Researcher: The target is the heterocyst frequency control protein PatD, from Nostocaceae.

Target sequence: MQNNDELINKSQTLLTQLKNIPNNQIKIEQLHQIQAELASLLPQIQFELTSARMDSRWDEASEYRQVYQECENALDSVRTAIFKSTIIGINQDNLTELQKILDEVKTASKTQQRIKLVMSSLRLVQKLLK

Starting nanobody: QVQLQESGGGLVQPGGSLRLSCAASGFITKHDMPSWVRQAPEKGLEWVSTINYDGSSTYYKDSVKGRFTVSRDNAKNTLYLQMNSLKPEDAAQYYCARFDVNDEADSTEGAMLRGQGTQVTVSS

Structure prediction before any mutation:
Amino acid sequence: MQNNDELINKSQTLLTQLKNIPNNQIKIEQLHQIQAELASLLPQIQFELTSARMDSRWDEASEYRQVYQECENALDSVRTAIFKSTIIGINQDNLTELQKILDEVKTASKTQQRIKLVMSSLRLVQKLLK
Amino acid sequence: QVQLQESGGGLVQPGGSLRLSCAASGFITKHDMPSWVRQAPEKGLEWVSTINYDGSSTYYKDSVKGRFTVSRDNAKNTLYLQMNSLKPEDAAQYYCARFDVNDEADSTEGAMLRGQGTQVTVSS
């Protein structure tokens, strides 16, 4: 299994879970699930960054550094939501954006397309938890 | 600053085993990605295995998966690579390396710290 396949697969799993949340309401149990999924991404992103640096793939390395930062930001957002015991509704515009990313994941074959979709997924999660 | 010292290389027959060690001076943080890399003669540097700072996640190049095991002993500040079922294509100078996620360097030399390496030779 290719390593960037793992990142895109984890992102797809996260967005699919969000799409299927009952009543489009993110509650404490979903927040803990989101936190766990995001935390599992960090070592994988660190590995991809290391691999890119080792292969002198500097454009990808720069993108993976940004992905790492977005994942940290998303983790901060979910930790804040857990602390506040917040219930968060997912509006129709966000559901549409979520579905668009999921659709694009199905056809993304190039590494840079996949990195950008992981980034978009993490930014959407941050947007949902504001 | 951090210094890395690899040891445990040697000559083995195909199918044999070796355990490499890497002693690190200095502090390893969550931003470090301790790794094993290798270089065969006249070849580029090749990634082999990575372990995160607390040992909870390990990663392997496909060609060594199932044969090599990376581990760490944080009390001894030491990284290990157990190499089983060695093949001639595994012969190389093996290096212990660390990479920092927060390093903004645009080159391999600026991003990677490694020791002098230890030689692994596999001959029939």

How does this design sit on the target?

Modeller: All structures and outcomes here are computed, so the verdicts reflect predicted interface scores rather than measured affinities. Numbering is sequential along each chain, without an antibody scheme.

The nanobody lies against a helical surface. Its Met33, Trp47 and Tyr59 gather around target Phe47, and Tyr59 also hydrogen-bonds to the backbone of target Pro43. In the binder's CDR3 loop, Phe99 rests on target Thr50, Val101 meets target Gln46, Leu49 and Tyr68, and the backbones of Asp100 and Asp103 hydrogen-bond to target Arg53.

Researcher: The first trial combines binder mutations T50M and Y59K. What happens?

Modeller: The pair is predicted to be neutral, so the start remains the incumbent, our best design so far. Binder Lys59 still touches target Phe47 but lacks the tyrosine's hydrogen bond, and binder Trp47 loses Phe47. Where the threonine had no stable contact, binder Met50 reaches target Phe47 and Thr50, perhaps offsetting those losses.

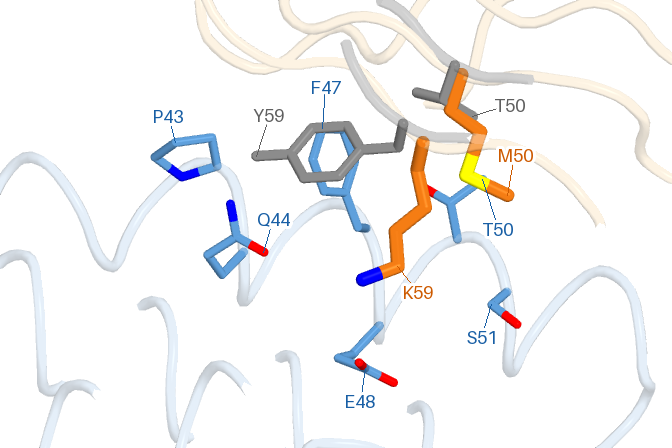
Y59K and T50M near target Pro43, Phe47 and Thr50, with old side chains gray, new ones orange and target residues blue. The close-ups each come from a single predicted structure, whose polar contacts are dashed; the text goes by what most predictions agree on, which may be fewer bonds.

Researcher: What about H31T with Y59T?

Modeller: That ranks lower. Binder His31 only grazes target Gln46 in the incumbent, whereas Tyr59 supplies both packing and a hydrogen bond. Threonine may be too short to replace the tyrosine, but the variant cannot be placed reliably, and either mutation could be responsible.

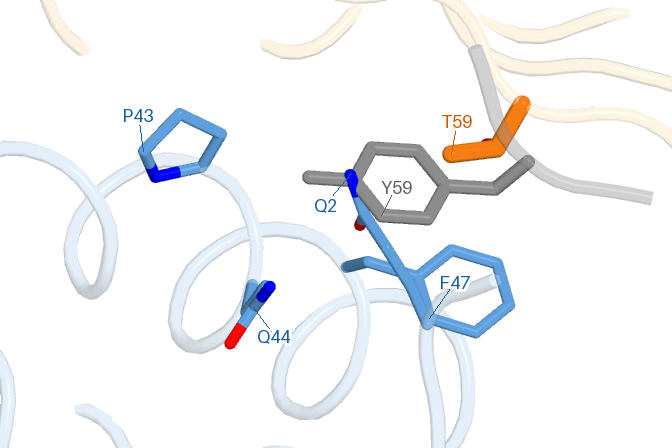
Y59T beside target Pro43, Gln44 and Phe47.

Researcher: And Y59M alone?

Modeller: It is predicted to diminish binding, and no dependable arrangement emerges. Methionine lacks both the ring that lies against target Phe47 and the hydroxyl that can bond to target Pro43. Tyrosine therefore seems useful, though lysine is tolerated here when T50M accompanies it.

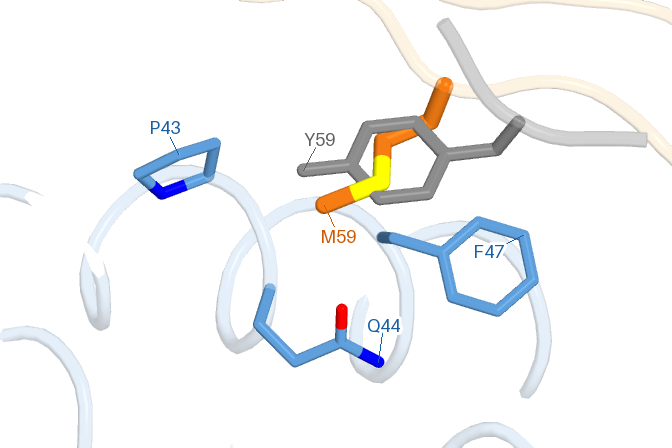
Y59M beside target Pro43, Gln44 and Phe47.

Researcher: How does N52W fare?

Modeller: It ranks about level, and the incumbent stays. Binder Asn52 only brushes target Pro43, while tryptophan's broad ring covers target Leu42, Pro43 and Gln46. The extra contact brings no evident advantage.

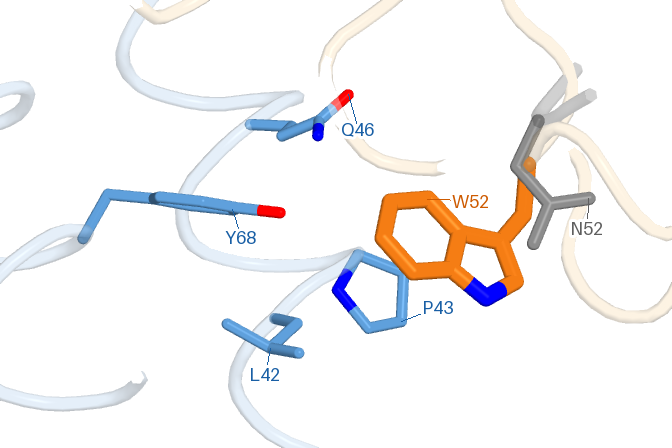
N52W with target Leu42, Pro43, Gln46 and Tyr68.

Researcher: What do K30H and A111Y do together?

Modeller: Their predicted effect is neutral, so neither is kept. Binder position 30 bonds to target Gln46 through its backbone, which histidine can do as well as lysine. Binder Tyr111 retains alanine's contact with target Arg53, adds a bond to that residue's backbone and reaches target Trp58. Binder His31 also gains target Tyr68, and it is unclear why these additions don't pay.

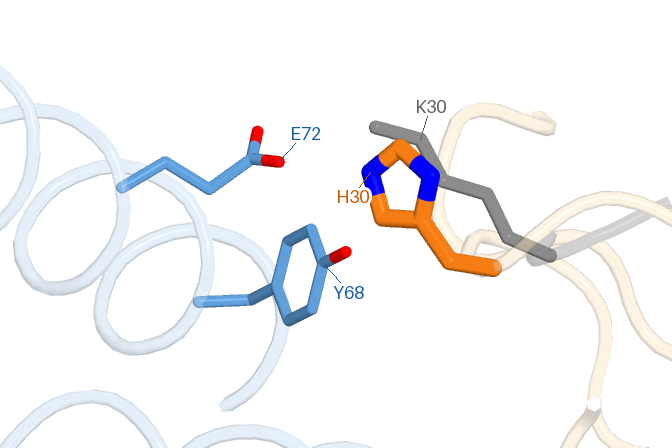
K30H near target Tyr68 and Glu72.

Researcher: How about T50W?

Modeller: It is essentially tied with the incumbent and is set aside. Unlike threonine, binder Trp50 settles against target Pro43 and Gln46, but binder Tyr59 loses its hydrogen bond to Pro43. This looks like an even trade.

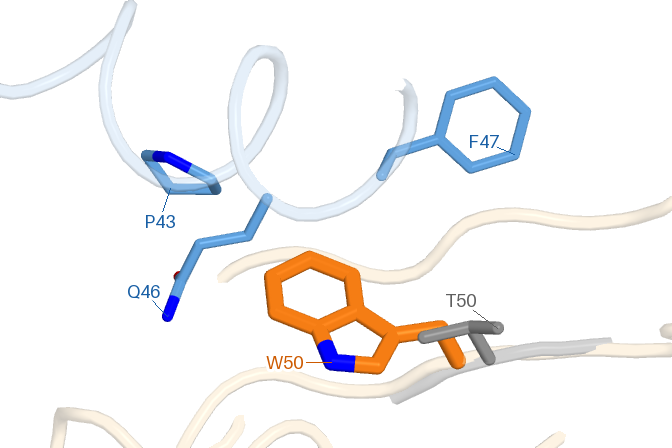
T50W with target Pro43, Gln46 and Phe47.

Researcher: What comes of M33H plus E104R?

Modeller: The predicted effect is negative, with no trustworthy model of the complex. Binder Met33 lies against target Gln46 and Phe47, where a rigid, polar histidine may fit poorly. Binder Glu104 skims target Arg53 and Arg65, so an arginine there could be repelled. The trial cannot separate these possibilities.

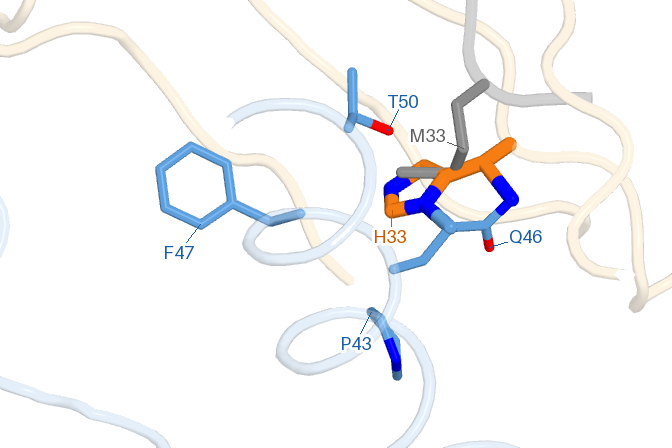
M33H among target Pro43, Gln46, Phe47 and Thr50.

Researcher: And M33K with S57W?

Modeller: That pair is inferior by the score, and its placement is uncertain. Lysine would put a charge where methionine meets target Phe47, while tryptophan might crowd target Pro43, which the small binder Ser57 already touches. Either could account for the decline.

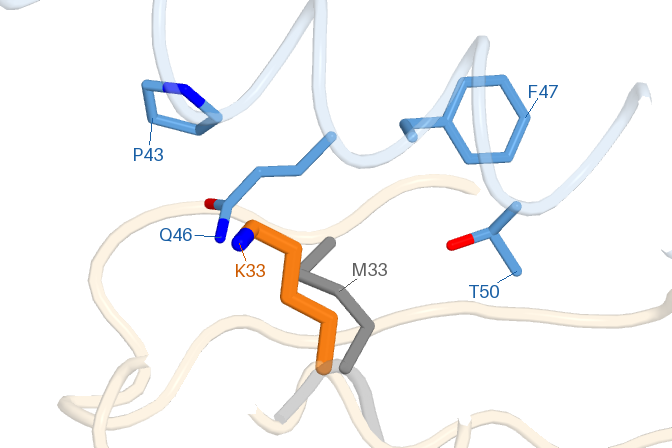
M33K, with the variant laid onto the earlier design's pose, near target Pro43, Gln46, Phe47 and Thr50.

Researcher: What is the outcome for V101K and T108M?

Modeller: They are predicted to be deleterious, leaving the start as incumbent. Binder Val101 occupies a largely nonpolar spot by target Leu49 and Tyr68, plausibly a poor home for lysine. Methionine also lacks the hydroxyl with which binder Thr108 can bond to the backbone of target Arg53. Without a reliable structure, both explanations are tentative.

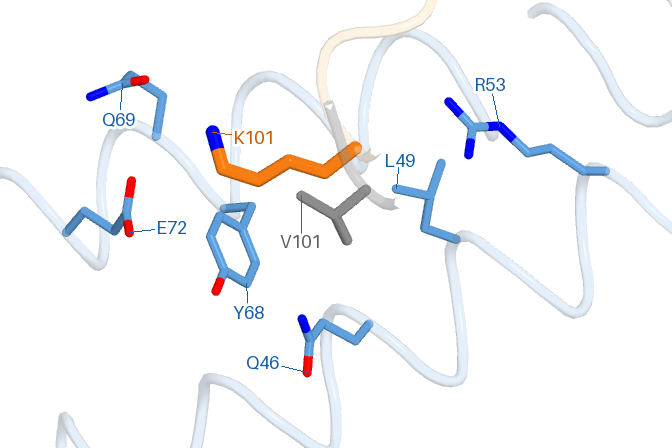
V101K with target Gln46, Leu49, Arg53 and Tyr68.

Researcher: How do D100H and T108L compare?

Modeller: The pair ranks higher and becomes the incumbent. Binder Leu108 trades threonine's bond to target Arg53 for packing against target Met54, a natural match of nonpolar side chains. Binder His100 preserves aspartate's backbone bond to Arg53. The new packing may explain the gain, but neither mutation is tested alone.

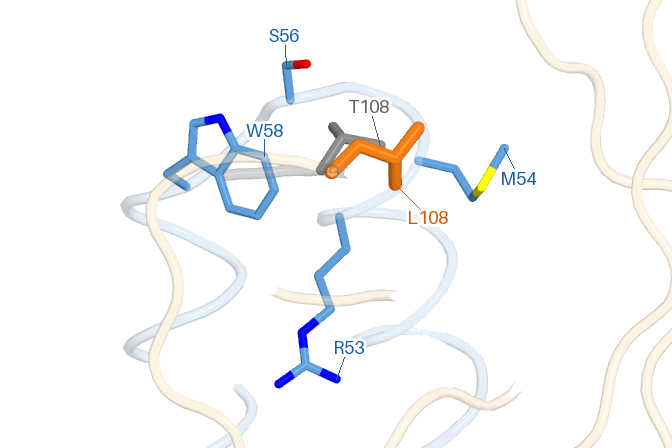
T108L near target Arg53, Met54, Ser56 and Trp58.

Researcher: On that design, what about E104D and A105S?

Modeller: They are predicted to be neutral and are not retained. Binder Glu104 now rests against target Arg65, which the shorter aspartate hardly reaches. Binder Ser105, like alanine, makes only glancing contact, and binder Val101 loses target Gln46. Those contacts seem to matter little.

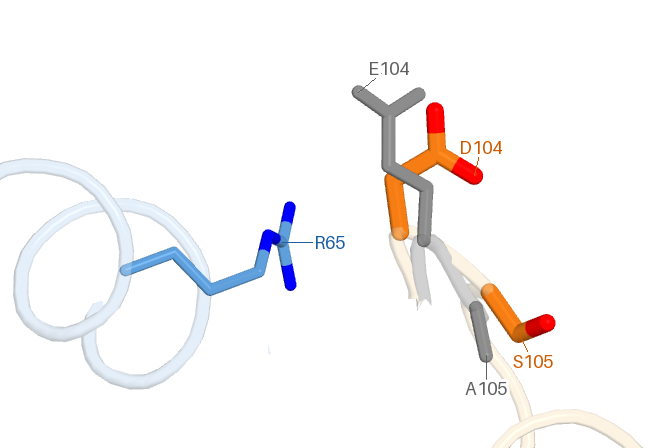
A105S and E104D near target Arg65.

Researcher: What happens with S57A and N102Y?

Modeller: Together they are predicted to boost binding, and both are carried forward. Binder Asn102 has no consistent partner, but tyrosine lies against target Arg65, Tyr68 and Gln69 and hydrogen-bonds to Gln69 and Glu72. A ring tipped with a hydroxyl suits that mixed aromatic and polar surface.

Binder Ala57 rests on target Pro43, which serine only grazes in the preceding incumbent. Binder His31 switches its hydrogen bond from target Tyr68 to Glu72, and the backbone of binder Asp103 gains one to target Arg65. The tyrosine looks influential, though its share is not isolated.

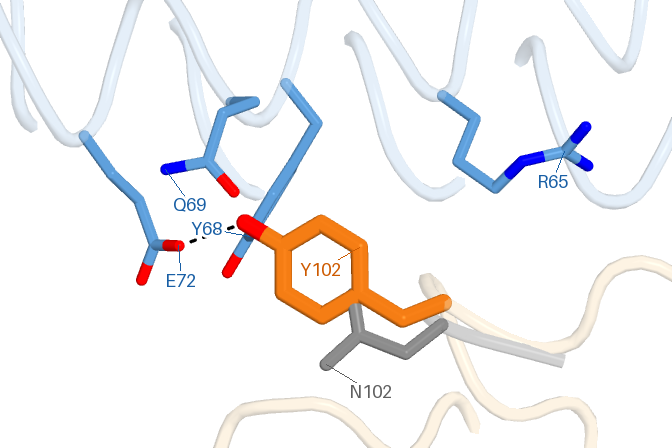
N102Y with target Arg65, Tyr68, Gln69 and Glu72.

Researcher: And D106K?

Modeller: It is superior by the score and joins the incumbent. The contacts don't explain why: aspartate and lysine both just brush target Trp58, and binder Ala111 loses its packing against target Arg53.

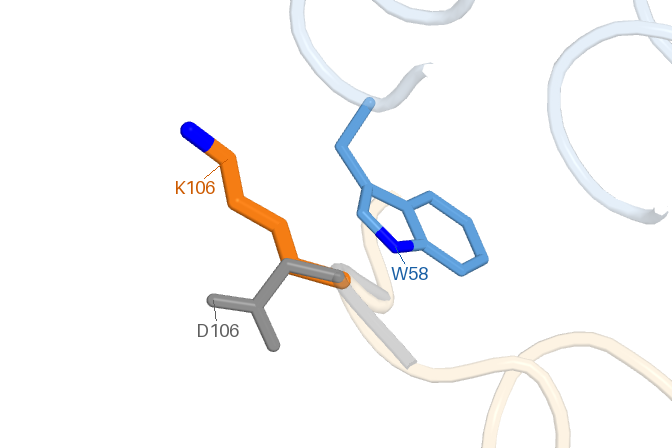
D106K near target Trp58.

Researcher: How does P34L with A105S fare?

Modeller: The predicted effect is positive, so both are kept. Binder position 34 has no persistent target contact before or after, and position 105 still only skims target Trp58. Elsewhere, binder Met33 gains target Pro43, binder Thr50 gains target Phe47, and binder Phe99 gains target Arg53. Binder Trp47 and Val101 lose target Met54 and Gln46, respectively. Replacing a rigid proline might let the interface resettle, but the serine could contribute too.

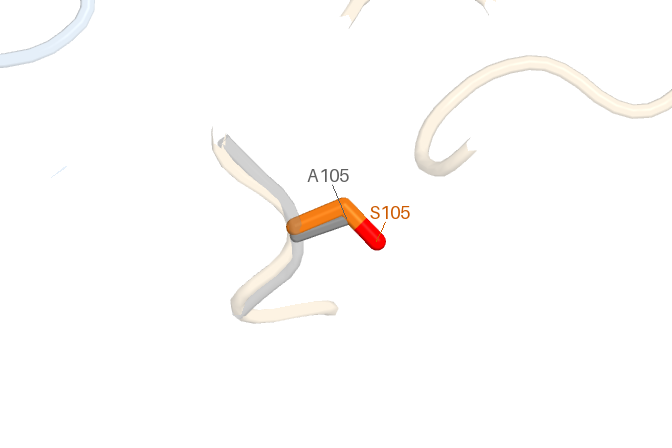
A105S, with no target residue close enough to be drawn.

Researcher: What about M33S and E104I?

Modeller: They rank about the same as the incumbent, which stays. Binder Ser33 gives up methionine's contacts with target Pro43 and Phe47, keeps Gln46 and hydrogen-bonds to target Thr50. Binder Ile104 leans on target Arg65, which glutamate scarcely reaches. Binder Thr50 loses target Phe47, but binder Trp47 and Val101 recover their lost contacts, and the backbone of binder His31 bonds to target Gln46. Gains and losses may cancel.

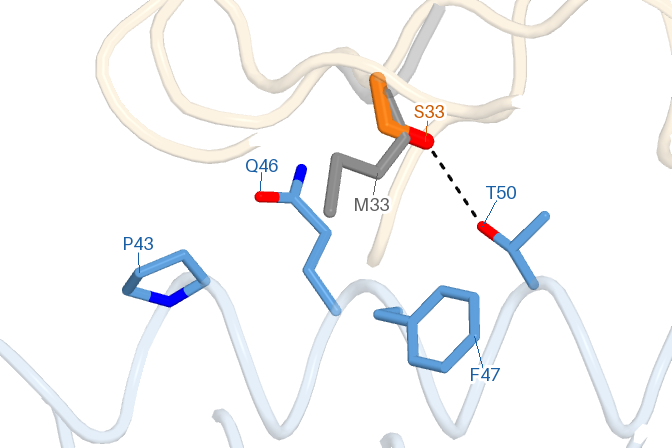
M33S among target Pro43, Gln46, Phe47 and Thr50.

Researcher: Which design is best overall?

Modeller: The one carrying P34L, S57A, D100H, N102Y, A105S, D106K and T108L. It ranks far higher than the start, and its interface is predicted with confidence.

Final sequence: QVQLQESGGGLVQPGGSLRLSCAASGFITKHDMLSWVRQAPEKGLEWVSTINYDGSATYYKDSVKGRFTVSRDNAKNTLYLQMNSLKPEDAAQYYCARFHVYDESKSLEGAMLRGQGTQVTVSS

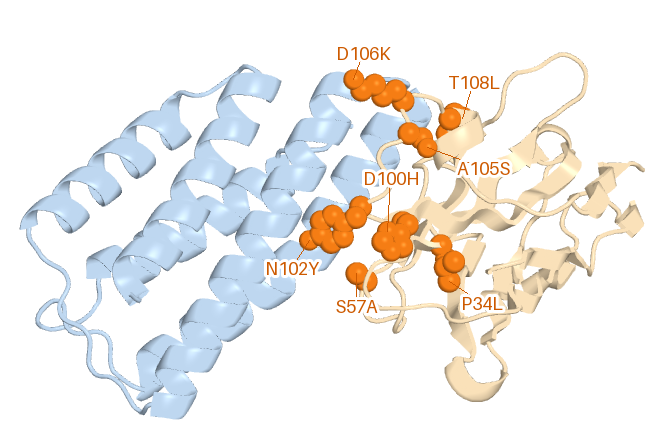
The whole final complex, with the target pale blue, the binder pale orange and side chains that differ from the start as orange spheres.

Researcher: So what does this target want from a binder?

Modeller: The predictions favor a CDR3 that combines nonpolar packing with backbone hydrogen bonds to target Arg53 and Arg65. Binder Phe99 and Leu108 cover target Met54, binder Val101 meets target Leu49 and Tyr68, and binder Tyr102 offers a ring and hydrogen bonds to the patch around target Gln69 and Glu72. Alongside, binder Met33, Trp47 and Tyr59 surround target Phe47, and the small binder Ala57 sits on target Pro43. Binder Lys106, and Leu34 paired with Ser105, are also favored despite little direct contact.

The predictions disfavor replacing binder Tyr59 with methionine alone. More tentatively, because these mutations come in pairs, they argue against threonine at binder position 59, histidine or lysine at 33, tryptophan at 57 and lysine at 101. Bulk alone is not enough: tryptophan at binder position 50 or 52 adds contacts without improving predicted binding.